How can one binder satisfy a site that mixes hydrophobic side chains, which favor burial, with charged and polar groups, which need partners when they lose water? That is the problem human peptidyl-prolyl cis-trans isomerase A-like 4G poses for this nanobody.

Target: MVNSVIFFDITVDGKPLGRISIKQFADKIPKTAENFRALSTGEKGFRYKGSCFHRIIPGFMCQGGDFTHPNGTGDKSIYGEKFDDENLIRKHTGSGILSMANAGPNTNGSQFFICTAKTEWLDGKHVAFGKVKERVNIVEAMEHFGYRNSKTSKKITIADCGQF

Starting nanobody: QVQLVESGGGLVQAGGSLRLSCAASGFDLSYALTAWFRRAPGKEREFVAAIDADDGSTYYADSVKGRFTISRDHAKNTVSLQMNSLRPEDTAVYYCAAKPIPAGGYDDPRAYNYWGQGTRVTVSA

In silico complex, binder last:
């Protein structure tokens, strides 16, 4: 069993903001964690590197992971277009929680969000599968670039990512 | 606790207009993909209109395009459906639905996490 730790190097309009580290709960949610890990390393030939956080809502979350259409209209997993909700046991307990975006039950792809607040009303509806381990303050800094209509004021990019 | 409550339904003559409203509590609709669906007697639920969480882009079923307008009021935390040039085939119960963290699926009722109870619209010939 490998509990992978993933890094994201974040830029704002090309300028470094910092690196965050993300721990996945691969022992309990292995299929979802493997999808995120492989998309972070790029080993399947498609990846998060160069993609954006296209939707940032202050006081709520930062959403990204659409590497097919940088506007949130695309979604693709390493298992094909979509895969099932592996389990819905973990709760959205606060800032730093990593969870999958979706289009309803059993529609996980590549899009994810990182919570910046407790979002318990998403419990049972989104697969929470990891947490920002270090530098949650970088995620909070990203939040500064969000707008009420979820658009970002600057381009927030995963300039590099991978597995430790 | 997220709740969605529709209002504005009623009886109207063909060619008339109605404005439906969907009020939310427990969540800010301006951050959600929000949609109207309808169910006519003896029919399955069908997509009517949606407004995107990201940029506010609007989407319409072909059957209502040009006649219905979806809009959002951030101050009142409401989404509205202006229905003009109503026809008897628009008769249905209209439902408001919301998805806070969308990844596609604006016209699929299974995509939506939260639903209102519905408001009835009857269009007489």
């Amino acid at each position: 069993m490998v509990n992978s730790v993933i890094f994201f190097d974040i830029t704002v309009d090309g300028k470094p903001l910092g690196r965050i580290s993300i721990k996945q709960f691969a022992d309990k949610i292995p299929k979802t964690a493997e999808n995120f890990r492989a998309l972070s390393t790029g080993e399947k030939g498609f990846r998060y590197k160069g993609s954006c956080f296209h939707r940032i809502i202050p006081g709520f979350m930062c959403q990204g992971g659409d590497f097919t259409h940088p506007n949130g209209t695309g979604d693709k997993s390493i298992y094909g277009e979509k895969f099932d909700d592996e389990n819905l046991i973990r709760k959205h307990t606060g800032s730093g929680i990593l969870s999958m975006a979706n289009a309803g039950p059993n529609t996980n792809g590549s899009q994810f969000f990182i919570c910046t607040a407790k979002t318990e009303w998403l419990d049972g509806k989104h697969v929470a599968f990891g947490k920002v381990k270090e530098r949650v303050n970088i995620v909070e800094a990203m939040e500064h670039f969000g707008y009420r209509n979820s658009k970002t004021s600057k381009k927030i990019t995963i300039a590099d990512c991978g597995q430790f | 606790q997220v709740q969605l409550v529709e209002s504005g339904g009623g009886l109207v003559q063909a060619g008339g207009s109605l404005r439906l409203s969907c009020a939310a509590s427990g969540f800010d609709l301006s951050y959600a993909l929000t949609a109207w669906f309808r169910r006519a007697p003896g029919k399955e639920r069908e997509f009517v209109a949606a407004i995107d969480a990201d940029d506010g882009s609007t989407y319409y079923a072909d059957s209502v395009k040009g006649r219905f307008t979806i809009s959002r009021d951030h101050a009142k935390n409401t989404v509205s459906l202006q229905m003009n040039s109503l026809r008897p085939e628009d008769t249905a119960v209209y439902y408001c639905a919301a998805k806070p963290i969308p990844a596609g699926g604006y016209d699929d009722p299974r995509a939506y996490n939260y639903w209102g109870q519905g408001t009835r619209v009857t269009v007489s010939a």

All structures are computer models, and binding effects are predicted from them rather than measured. Numbering is sequential along each chain, with no antibody scheme. Each candidate makes substitutions in the incumbent, the best binder so far.

Would the Asp28Thr, Pro100Phe, Pro102Ile candidate be preferred over the starting nanobody?

Prediction: Yes, it is expected to bind better, and becomes the incumbent. In the CDR3 loop, Phe100 meets target Phe60, whereas proline met target Trp121. Ile102 adds contact with target Arg55, and both positions keep their backbone hydrogen bonds. CDR1 position 28 has no stable partner before or after. Larger hydrophobic side chains may bury more surface, but no single substitution can take the credit.

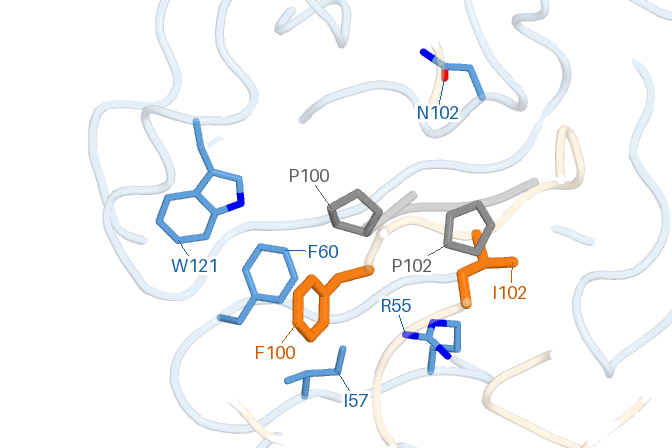
Pro100Phe and Pro102Ile, with old side chains gray, new ones orange, and target residues including Arg55, Phe60 and Trp121 blue. Each close-up shows one of several predicted models, with close polar atoms joined by dashes; the text goes by what most predictions agree on, which may be fewer bonds.

Is the Tyr31Phe, Ile101Met, Ala103Phe candidate stronger, weaker or unchanged?

Prediction: A weaker binder in the model. CDR1 position 31 loses its backbone hydrogen bond to target Arg55. In CDR3, Met101 gains target Gln63 but gives up target Phe60, Leu122 and His126, while Phe103 reaches more surface than alanine did. Flexible methionine may fill the hydrophobic pocket less well, though its effect is not isolated.

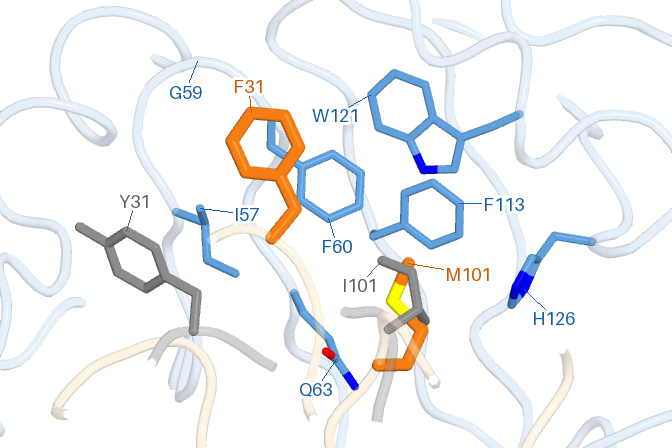
Ile101Met and Tyr31Phe, with target residues including Ile57, Phe60, Phe113 and His126.

Does combining Ala53Gly, Pro109Glu and Asn113Asp improve on the incumbent?

Prediction: Yes, computed binding improves, and all three are kept. CDR3 Asp113 rests against target Lys125, which asparagine only grazed, so charge attraction may contribute. Neither Gly53 in CDR2 nor Glu109 in CDR3 holds a contact, and binder Asp54 loses its salt bridge to target Arg55.

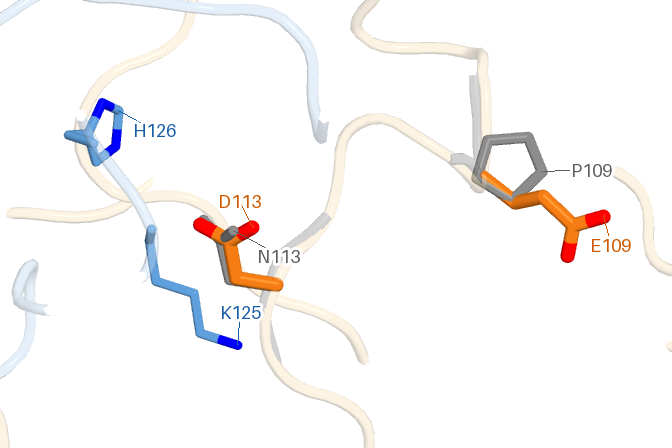
Asn113Asp and Pro109Glu with target Lys125 and His126, the old binder overlaid on the new pose.

Would Tyr106Ala be preferred for engaging the target?

Prediction: Yes, it is predicted to bind better, and is carried forward. Neither side chain at this CDR3 position engages the target consistently. Binder Ile102 regains contact with target Arg55, while hydrogen bonds to target Asn102 disappear. The loop may settle differently, but the contacts do not explain the gain.

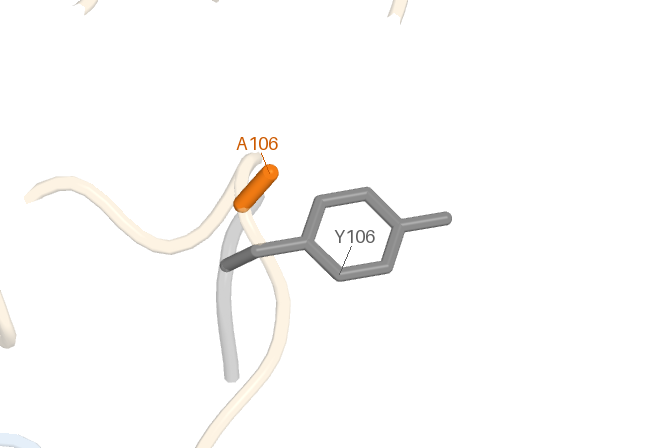
Tyr106Ala, with no target residue close enough to draw.

Where does the Tyr31Ile, Ile102Asp, Asp113Tyr candidate belong: stronger, weaker or no change?

Prediction: No appreciable change in modelled binding, so the incumbent stays. Binder Tyr113 adds hydrogen bonds to target Asn102 and Gly104. However, binder Ile31 lacks tyrosine's hydrogen bond to target Gly59, and position 102 stops leaning on target Arg55. Gains and losses may cancel.

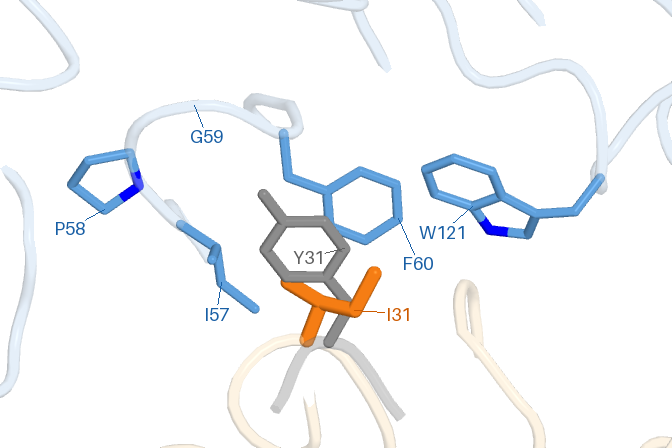
Tyr31Ile, with target residues including Gly59, Phe60 and Trp121.

Is binding improved by Phe100Val, Asp108Arg and Arg110Ser, all in CDR3?

Prediction: No, computed binding declines sharply. Binder Val100 retains phenylalanine's target partners, Phe60, Trp121 and Leu122, but may cover them less fully. Binder Arg108 and Ser110 only skim the surface, and removing the positive charge near target Lys82 does not rescue the combination. The contacts leave the size of the loss unexplained.

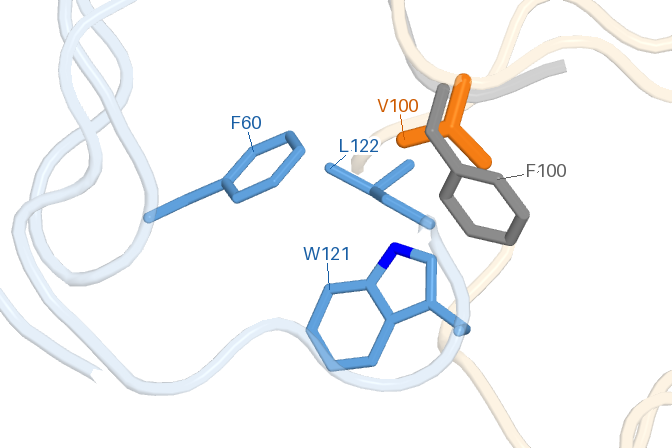
Phe100Val, with target Phe60, Trp121 and Leu122.

Would the Tyr31Phe, Ile102Glu, Ala111Trp candidate be preferred over the incumbent?

Prediction: No, the incumbent is expected to bind far better. Binder Glu102 forms a salt bridge with target Arg55, and CDR3 Trp111 extends to target Gly104. Yet binder Phe31, lacking a hydroxyl, loses the hydrogen bond to target Gly59, and binder Phe100 leaves target Phe60. Those losses, or the cost of stripping water from glutamate, may outweigh the new contacts.

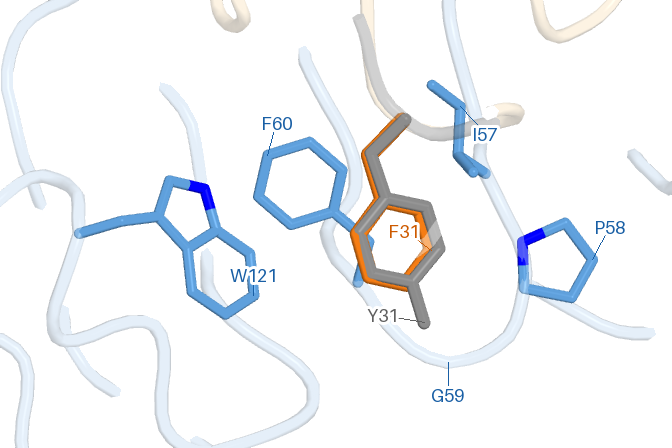
Tyr31Phe, with target residues including Ile57, Gly59 and Phe60.

Does Thr34Ile make a stronger binder, a weaker one, or no difference?

Prediction: A stronger binder in the model, and the new incumbent. This CDR1 position has no lasting target contact in either form, but binder Val2 and Tyr114 now lie against target Trp121. Isoleucine may act indirectly, adjusting how the nanobody supports its loops.

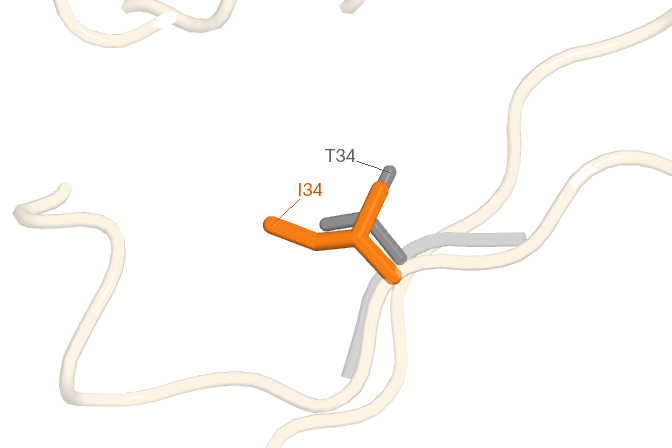
Thr34Ile, with no target residue near enough to show.

Compared with the incumbent, does Ile101Leu improve binding?

Prediction: No, predicted binding declines. Leucine keeps most of the pocket contacts but trades target Phe60 for target Gln63, as methionine did. Since leucine and isoleucine are isomers, the pocket appears sensitive to shape, favoring a branch close to the backbone.

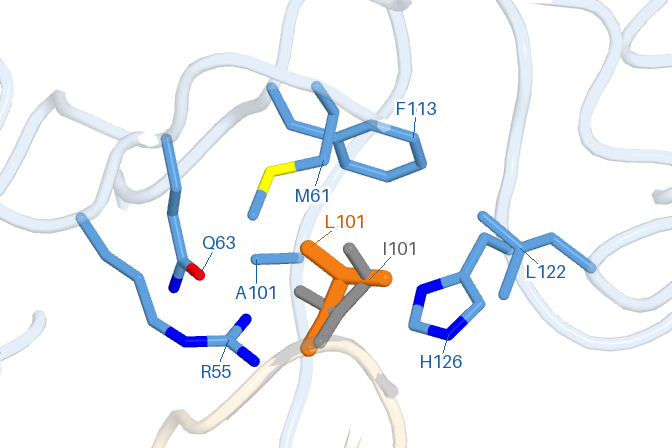
Ile101Leu, with target residues including Met61, Gln63, Phe113 and Leu122.

Would Phe100Ala be favored for engaging the target?

Prediction: No, the incumbent is computed to bind better. Alanine preserves the backbone hydrogen bond to target Arg55 and contact with target Phe60, but falls short of target Trp121 and Leu122. Binder Tyr31 also loses that tryptophan. The phenyl ring probably both covers this hydrophobic patch and steadies its neighbor.

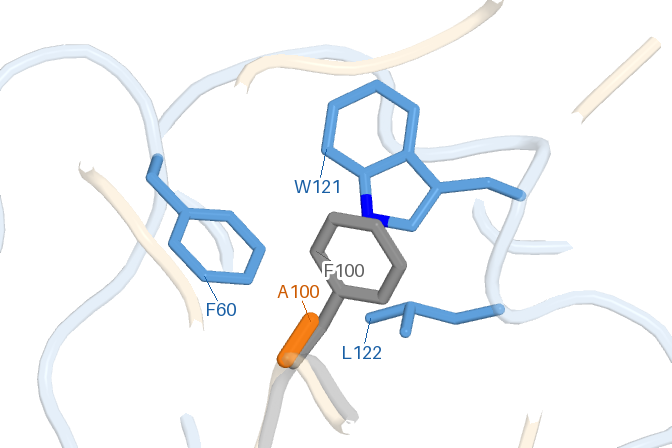
Phe100Ala, with target Phe60, Trp121 and Leu122.

Which bin fits Arg110Ile: stronger, weaker or no change?

Prediction: A slightly weaker binder in the model. Both side chains merely brush the target loop from Ala103 to Pro105, so the contacts offer no clear reason for the small loss.

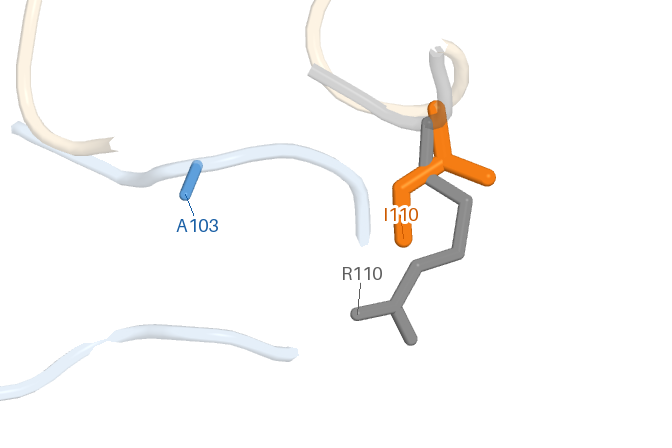
Arg110Ile, with target Ala103.

Does the Ala111Ile version show improved binding?

Prediction: No, expected binding is on a par, and alanine stays. Either residue sits against target Ala103. The larger side chain finds no new partner, and contacts gained and lost elsewhere may balance.

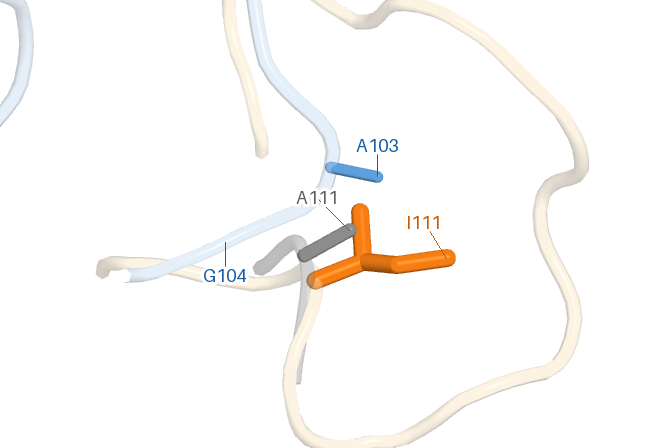
Ala111Ile, with target Ala103 and Gly104.

Would Asp108Arg alone be preferred over the incumbent?

Prediction: No, neither is predicted to bind better, and aspartate remains. With either charge, this position only grazes target Ala103. The earlier sharp decline involving Asp108Arg therefore more likely reflects Phe100Val, Arg110Ser or the combination, although that candidate also lacked Thr34Ile.

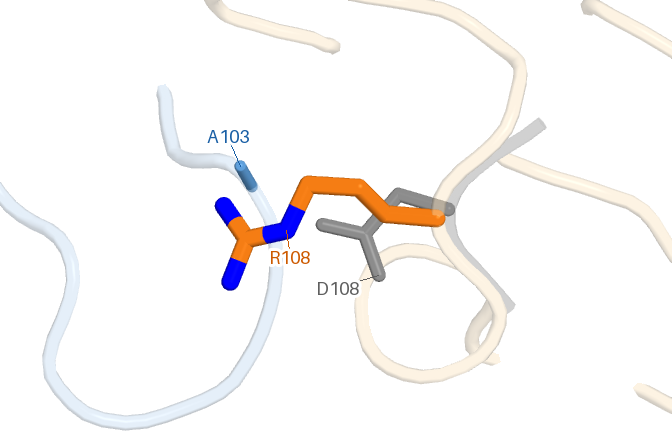
Asp108Arg, with target Ala103.

Do Ser30Val, Tyr31Val and Phe100Trp together give a stronger, weaker or unchanged binder?

Prediction: A weaker binder in the model. In CDR1, Val30 loses serine's faint contacts. Binder Val31 keeps its backbone hydrogen bond but surrenders target Ile57, Gly59, Phe60 and Trp121. Binder Trp100, despite its size, misses target Leu122. Poorer coverage of the hydrophobic patch is a plausible cause, though the substitutions cannot be separated.

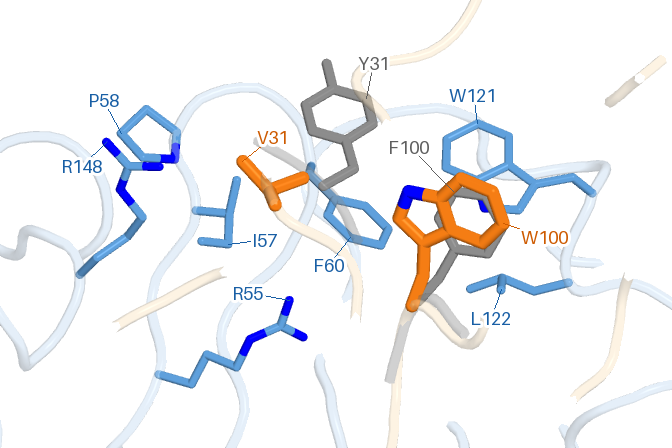
Phe100Trp and Tyr31Val, with target residues including Ile57, Phe60, Trp121 and Leu122.

The best design overall is the incumbent established by Thr34Ile, which also carries Asp28Thr, Ala53Gly, Pro100Phe, Pro102Ile, Tyr106Ala, Pro109Glu and Asn113Asp. It is predicted to bind far better than the start, with a confidently modelled interface.

Final nanobody: QVQLVESGGGLVQAGGSLRLSCAASGFTLSYALIAWFRRAPGKEREFVAAIDGDDGSTYYADSVKGRFTISRDHAKNTVSLQMNSLRPEDTAVYYCAAKFIIAGGADDERAYDYWGQGTRVTVSA

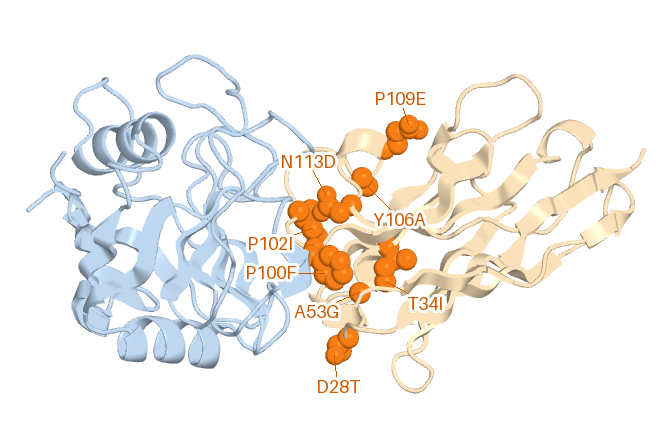
The final complex, with the target pale blue, the binder pale orange, and side chains that differ from the start as orange spheres.

The predictions favor a closely fitted hydrophobic center held by hydrogen bonds. Binder position 101 prefers isoleucine for the pocket formed by target Phe60, Met61, Ala101, Phe113, Leu122 and His126. Position 100 prefers phenylalanine, spanning target Phe60, Trp121 and Leu122. Evidence from combined substitutions also supports binder Tyr31, which offers both a ring and a hydrogen bond to target Gly59, hydrophobic Ile102 beside target Arg55, and acidic Asp113 beside target Lys125. The binder's backbone supplies hydrogen bonds to target Arg55 and Gln63, while its Ile34 and Ala106 appear to help indirectly.

The predictions discourage reshaping position 101, shrinking position 100 and, less certainly, replacing binder Tyr31. Extra bulk or altered charge at peripheral binder positions 108, 110 and 111 brings no computed benefit, and a new salt bridge is no guarantee of a better design.